A binder for this site on the GCN5-related N-acetyltransferase from Kribbella faced a mixed surface, with aromatic rings, exposed loop backbone and charges of both signs. The chemical problem was to cover the nonpolar parts without stripping water from polar groups and leaving them unpartnered.

Target sequence: MELTTVTGTDALLHADRLDELYRDVFGAPPWNEKPAELDAFAGRLEENAARPGFRLVTAVVGGTVRGFGAGWPTVAPFRRDRAYGTVFDELGADQVDRHLVGAFEVDELAVHPASQGLGIGRAVLTTLCAGEPSWLLTSHQAVDTVAFYRRVGWQELPSQVPEPRLAVFVSPRAAGQDVG

Starting minibinder, 73 residues: MELTEEEELKKEFLEEAKEYGPDFVKFAEEVVKNPNQALSLLQKYKEEQGGNVDEEAESLTYRFLRRMFGKIF

Computed backbone of the complex, before any changes:
């Protein structure tokens, strides 16, 4: 497995290969994204690659891109669109300020279905975060995904609401140094 | 009043759900009310239908979940 980190718009040099992987992942069950939705990935990649501090990691196995991960630093003010408003409401301003603002957000992590169980997800995630304080969001409904993050040592931040919609995890290096 | 991105996604999901009949629409209405329960609600719906659920209807629900939560695997 060969891991490559690219920054900023250099990620667009990999766009065709990333597009192929995206289609294999999200064009297949359970998602079965329609052609128009699959076609939107390239534009979204271009937009995200322009974000300050954007990083992307590819995992190549046997000459084929079998995984990728991407993200960027979380800047103030904390965004409130899409799921981020829910993150803010469920964690509260203090936790968002202490744990998320300034940290690296893992936005996407995808592994080809035929290459599952080979440690690709862990390798991409570890390389992408590069030992920096990092965070990600997912759904408690994704029980296998949640189990994966816990297995690789990520810690879930406590919610301030009784029935949170989101699971927010922080990287293990943030959790292992200071309790409290 | 301008719809949030979340409200737009819910509206799109409900509109597409109409293609799969009134029982699926009722399910989809429950999902938009409680998005955190989407997969458990889907499993309950599948059991109520005796396992006879259109693959595209299931996929619509997974795509809604991914768009709503920015799902990371």
């Amino acid at each position: 497995m060969e891991l490559t980190t690219v920054t900023g718009t250099d990620a667009l040099l990999h766009a065709d290969r990333l597009d192929e992987l995206y289609r294999d992942v999200f064009g297949a069950p359970p998602w079965n994204e329609k052609p128009a939705e699959l076609d939107a990935f390239a534009g979204r990649l271009e937009e995200n690659a322009a974000r300050p501090g954007f990083r992307l990691v590819t995992a190549v196995v046997g000459g084929t891109v079998r995984g990728f991960g991407a993200g960027w630093p979380t800047v103030a003010p904390f965004r409130r669109d899409r799921a981020y408003g829910t993150v803010f409401d469920e964690l509260g301003a203090d936790q968002v300020d202490r744990h998320l603002v300034g940290a690296f957000e893992v936005d996407e992590l995808a592994v080809h279905p035929a290459s599952q169980g080979l440690g690709i997800g862990r390798a991409v995630l570890t390389t992408l975060c590069a030992g920096e304080p990092s965070w990600l969001l997912t759904s408690h409904q994704a029980v296998d995904t949640v189990a994966f993050y816990r297995r690789v040592g990520w810690q879930e931040l406590p919610s301030q609401v009784p029935e949170p919609r989101l699971a927010v995890f922080v990287s293990p290096r943030a959790a292992g140094q200071d309790v409290g | 009043m301008e719809l949030t991105e979340e409200e737009e996604l819910k509206k799109e999901f409900l509109e597409e759900a109409k293609e799969y009949g009134p029982d699926f629409v009722k399910f989809a209405e429950e999902v938009v009310k409680n998005p955190n329960q989407a997969l458990s609600l889907l499993q309950k719906y599948k059991e109520e239908q005796g396992g006879n659920v259109d693959e595209e209807a299931e996929s619509l629900t997974y795509r809604f979940l991914r768009r709503m939560f920015g799902k990371i695997f």

All structures and outcomes here came from computation, and none was measured at the bench. Each trial altered the parent, meaning the best design so far. Target residues are labelled as such, and all others are the binder's.

## Trial 1: Q37→K, R67→Y

Loop residue Q37 grazed target Q141, and R67 in helix 4 grazed target E37. The variant was predicted to be a better binder and became the parent.

K37 stayed peripheral, but Y67 hydrogen-bonded to target E33 and E37, and K71 settled against target R44. A hydroxyl suited to these carboxylates was the likelier cause, although neither swap was tested alone.

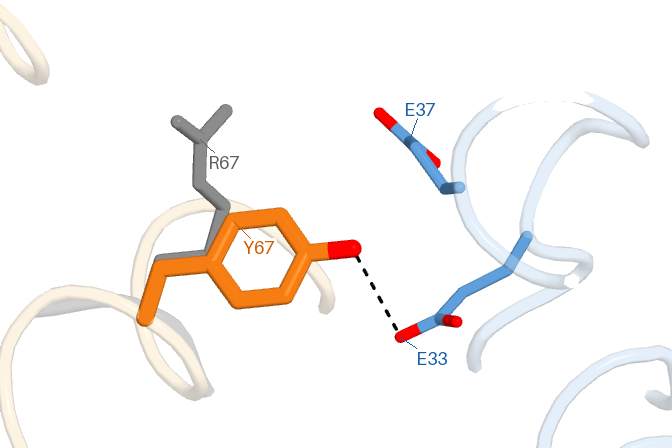
R67→Y beside target E33 and E37, with the old side chain gray, the new one orange and target residues blue. Each close-up shows one of several predicted models, with close polar atoms joined by dashes; the text goes by what most predictions agree on, which may be fewer bonds.

## Trial 2: N36→S, L39→V, S59→D

Loop residue N36 and helix 3 residue L39 made backbone hydrogen bonds to target Q141, while S59 in helix 4 bonded to target N32 and the backbone of target P30. Predicted affinity went down sharply.

No reliable bound arrangement emerged. Aspartate normally cannot donate a hydrogen bond as serine does, but the two shortened side chains may also have contributed.

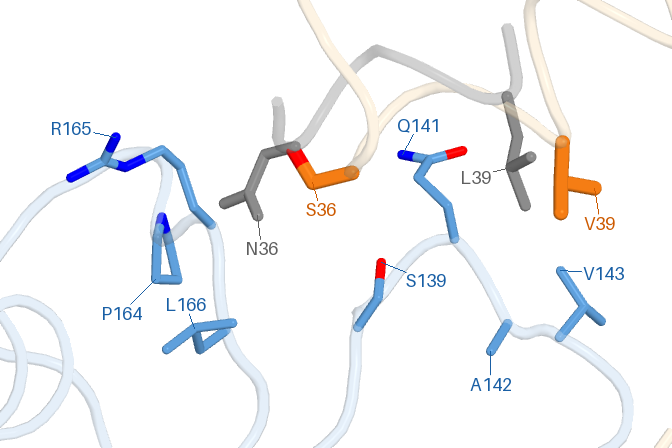
N36→S and L39→V near target Q141 and R165.

## Trial 3: I72→Y

In the tail, I72 lay against target V106, D107, E108 and Y149. With tyrosine there, the binder's modelled hold loosened.

The variant could not be placed with confidence. Perhaps the long phenol side chain overfilled this recess.

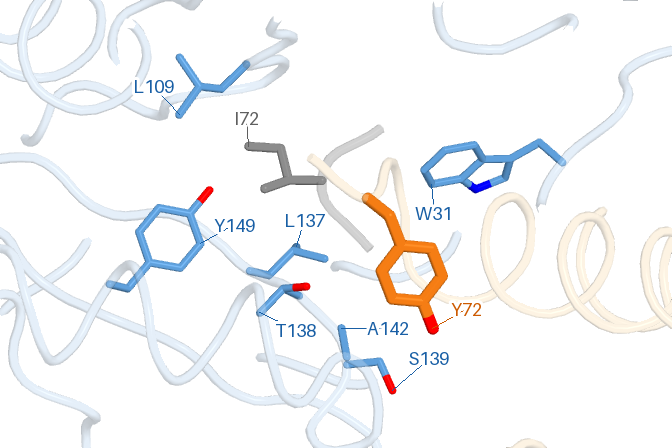
I72→Y among target L109, L137, T138 and Y149.

## Trial 4: S59→W

This swap removed the serine hydroxyl that bonded to target P30 and N32. Computed affinity decreased greatly relative to the parent.

The binding geometry was unresolved. Both replacements tried here suggested a need for a small hydrogen-bond donor, though only this one stood alone.

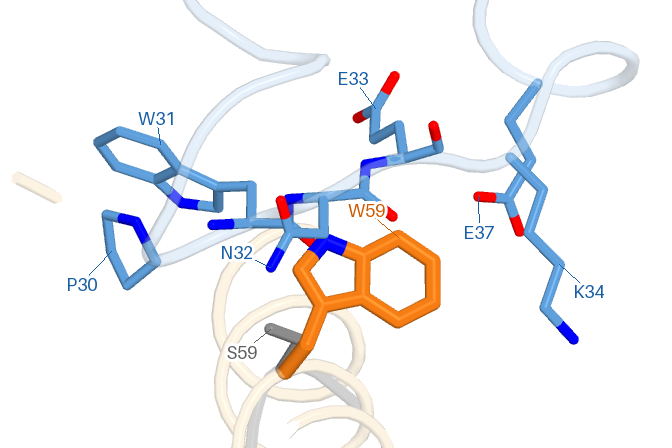
S59→W laid onto the parent's pose, near target P30, W31 and N32.

## Trial 5: Y62→D

Y62 in helix 4 rested on target P30. Applied to the parent, aspartate was predicted to disfavor binding strongly.

No dependable complex was obtained. Aromatic rings stack well on proline, and a short carboxylate probably gave up that cover while being costly to bury.

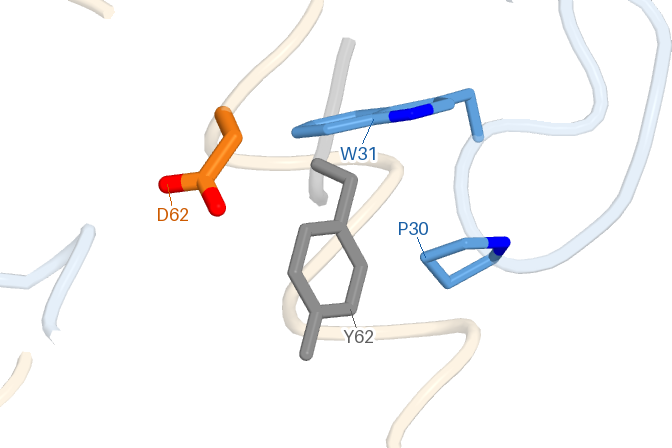
Y62→D beside target P30 and W31.

## Trial 6: K37→E, E55→M, E56→R

K37 brushed target Q141, while E55 and E56 in helix 4 just reached target N32. This set underperformed the parent in predicted binding.

E37 gained a salt bridge to target R165, but M55 and R56 found no steady partners. Y67 lost its bond to target E37, and K71 left target R44. Those losses apparently outweighed the new ion pair.

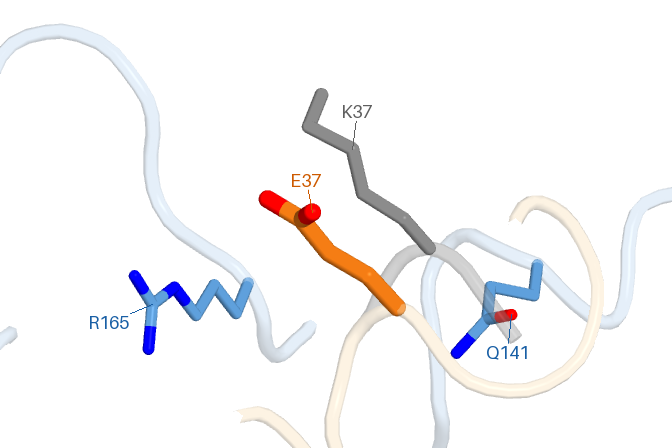
K37→E near target Q141 and R165.

## Trial 7: N36→F, R66→Y, Y67→H

N36 touched target Q141 and R165, and Y67 bonded to target E33 and E37. R66 in helix 4 lay on target F26 and W31 and formed salt bridges with target E33 and E108. The prediction was a much worse binder.

The new contacts could not be assigned. Arginine can serve rings and acids at once, so losing R66 was a plausible cause, though not an isolated one.

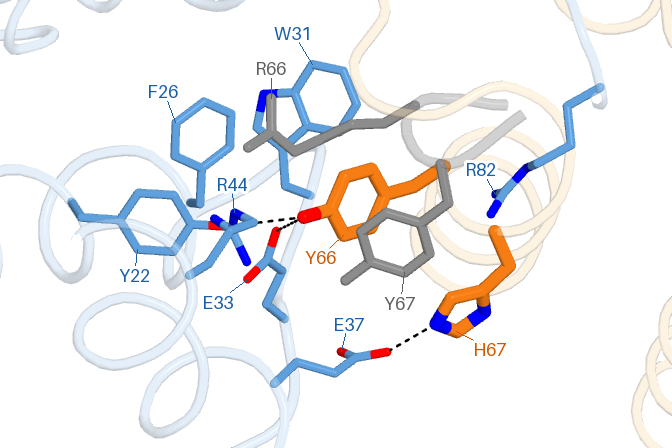
R66→Y and Y67→H near target F26, W31, E33 and E37.

## Trial 8: M68→L

M68 in helix 4 made only glancing contact with target A83. Predicted affinity went up, and leucine was carried forward.

L68 touched that alanine just as lightly, so the contacts did not explain the gain.

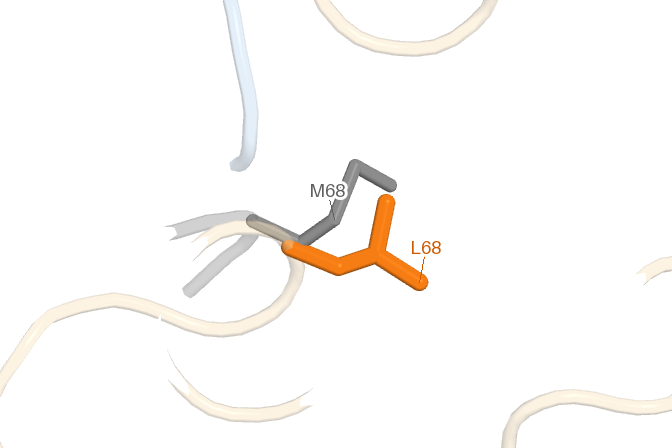
M68→L, with no target residue close enough to be drawn.

## Trial 9: L65→Q, Y67→A

L65 in helix 4 skimmed target Q141, and Y67 still engaged target E33 and E37. With these swaps, the computed hold loosened markedly.

No convincing placement was found. Alanine could not supply tyrosine's hydrogen bonds, and a polar residue at 65 may also have disturbed the binder's own packing.

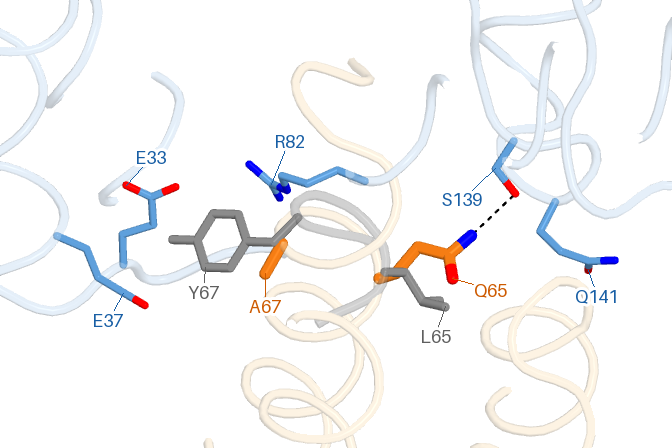
Y67→A and L65→Q near target E33, E37 and Q141.

## Trial 10: R66→E, F69→P

R66 paired with target E33 and E108, while F69, late in helix 4, leaned on target S139, R165 and L166. Expected affinity fell far below the parent's.

The complex was too uncertain to read. Glutamate would put a negative charge among acids, and proline tends to break helices, so either could have been responsible.

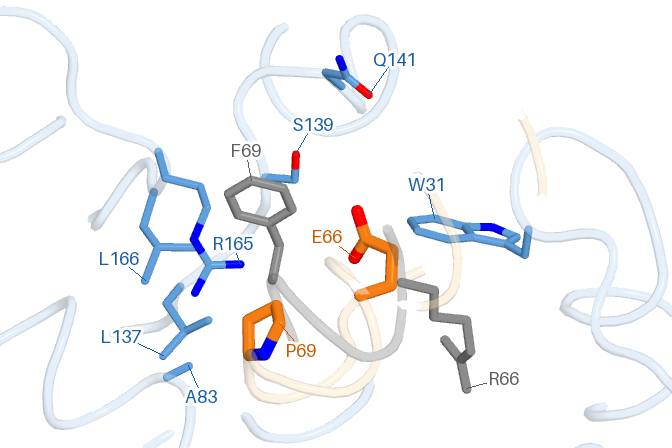
F69→P and R66→E near target W31, S139, R165 and L166.

## Trial 11: K37→L, I72→L, F73→M

K37 grazed target Q141, I72 occupied its recess by target D107, and the terminal F73 nestled against target W31, S139 and A142. Together, the swaps disfavored modelled binding.

L37 remained marginal, and L72 traded target Y149 for target L109 and L136. M73 made a backbone hydrogen bond to target T145 but lacked the ring's packing, which was possibly the main cost.

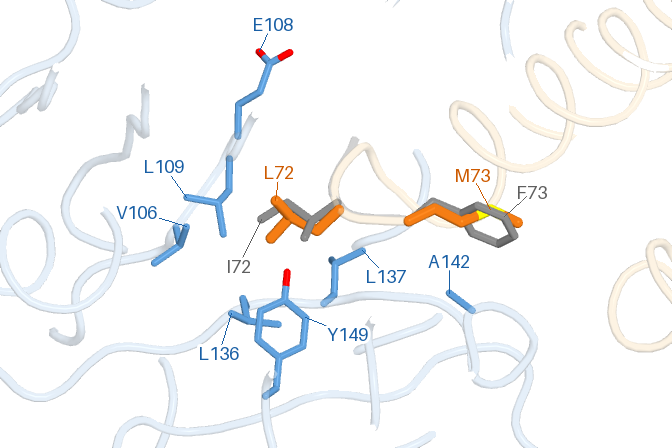
I72→L and F73→M among target V106, L109, L136 and A142.

## Trial 12: F69→N, K71→R, I72→H

F69 covered target R165 and L166. In the tail, K71 touched target R44 and E108 and paired with target D107, which I72 also contacted. This set far outperformed the parent in predicted binding and replaced it.

N69 hydrogen-bonded to target R165 while still touching target L166. H72 bonded to the backbone of target D107 and lay against target L137. R71 lacked the lysine's salt bridge, and R66 lost its bridge to target E108 but bonded to target Y22. Polar side chains may have satisfied groups that hydrophobic ones had merely covered, though no single swap could be credited.

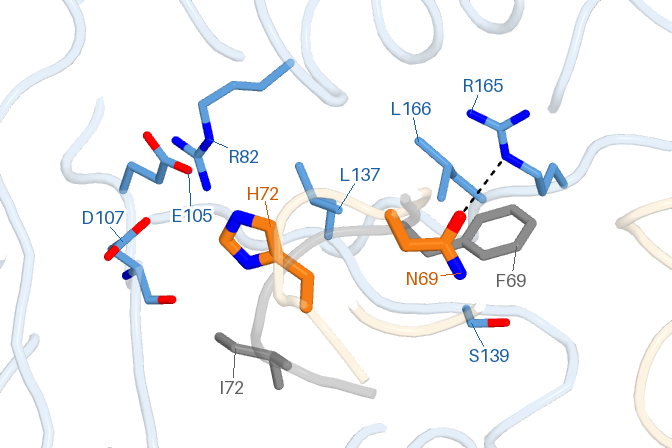
I72→H and F69→N near target D107, L137, R165 and L166.

## Trial 13: R71→E

R71 sat against target R44 despite their like charges. The reversal gave a worse predicted binder.

E71 did form a salt bridge with that arginine, and Y62 regained target W31, but L65 lost its packing against target Q141. The ion pair may have shifted the helix unfavorably.

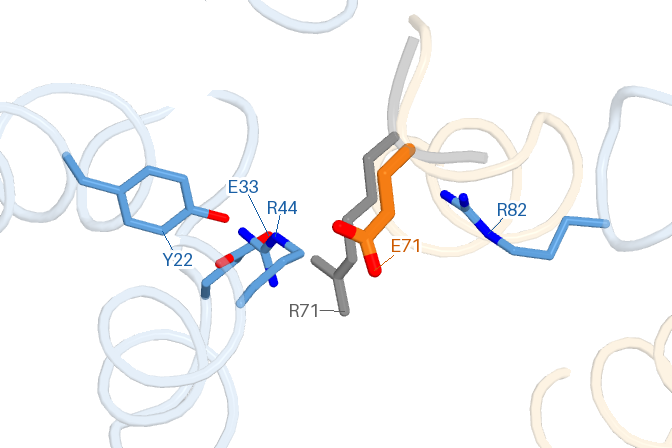
R71→E near target E33, R44 and R82.

## Trial 14: A38→E, Y62→F, F73→L

The backbone of A38 in helix 3 bonded to target Q141, Y62 covered target P30, and F73 met target W31, S139 and A142. Predicted affinity went down.

E38 and F62 preserved the earlier contacts, whereas L73 scarcely reached its neighbors and L65 slipped from target Q141. As with methionine, losing the terminal ring was the suspected but unproven cause.

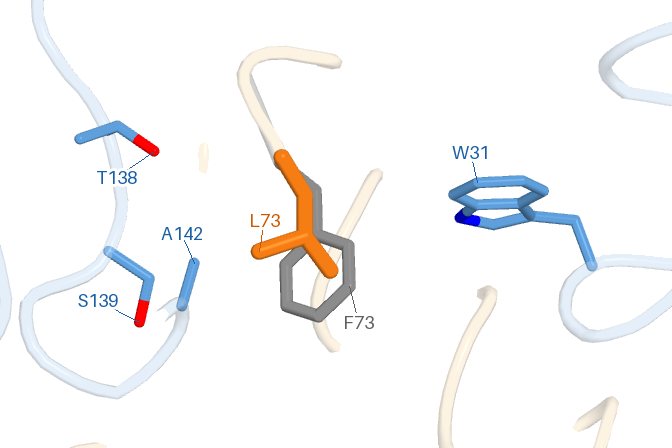
F73→L beside target W31, T138, S139 and A142.

## Trial 15: N36→Y, E55→T

N36 contacted target Q141 and R165, and E55 now hydrogen-bonded to target N32. The modelled hold was essentially unchanged, and the parent was kept.

Y36 retained both contacts and added a hydrogen bond to target E163, while T55 had no steady partner. Gain and loss may have cancelled, or both may have mattered little.

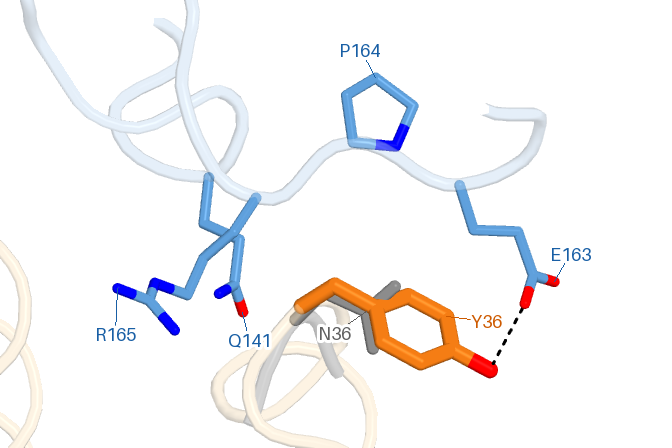
N36→Y near target Q141, E163 and R165.

## What this target wants

The best design came from trial 12 and was predicted to bind far better than the start. It carried Q37→K, R67→Y, M68→L, F69→N, K71→R and I72→H.

Final sequence: MELTEEEELKKEFLEEAKEYGPDFVKFAEEVVKNPNKALSLLQKYKEEQGGNVDEEAESLTYRFLRYLNGRHF

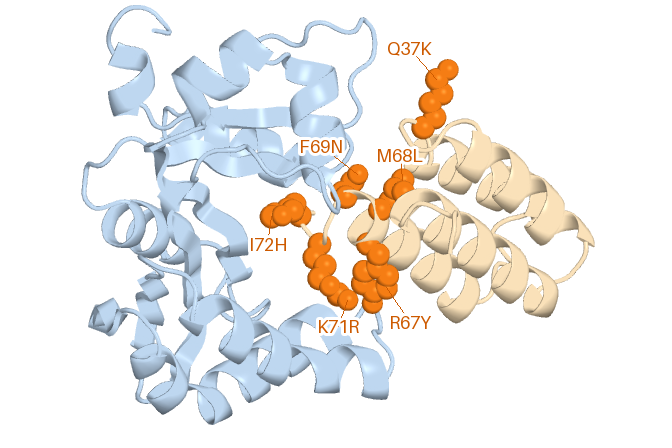
The final complex, with the target pale blue, the binder pale orange and side chains that differ from the start as orange spheres.

The predictions favored an interface carried by helix 4 and the tail, supported by backbone bonds from positions 35, 36, 38 and 39 to target Q141. Single swaps argued for a small donor at 59, an aromatic ring at 62, leucine over methionine at 68 and arginine over glutamate at 71. Grouped swaps pointed, less firmly, to arginine at 66 and tyrosine at 67 facing the target's acids, hydrogen-bonding side chains at 69 and 72, and phenylalanine at 73.

They disfavored bulk at 59, tyrosine at 72, aspartate at 62 and, probably, acids at 59 or 66 and proline in helix 4. An added salt bridge did not ensure better predicted binding when contacts elsewhere were lost.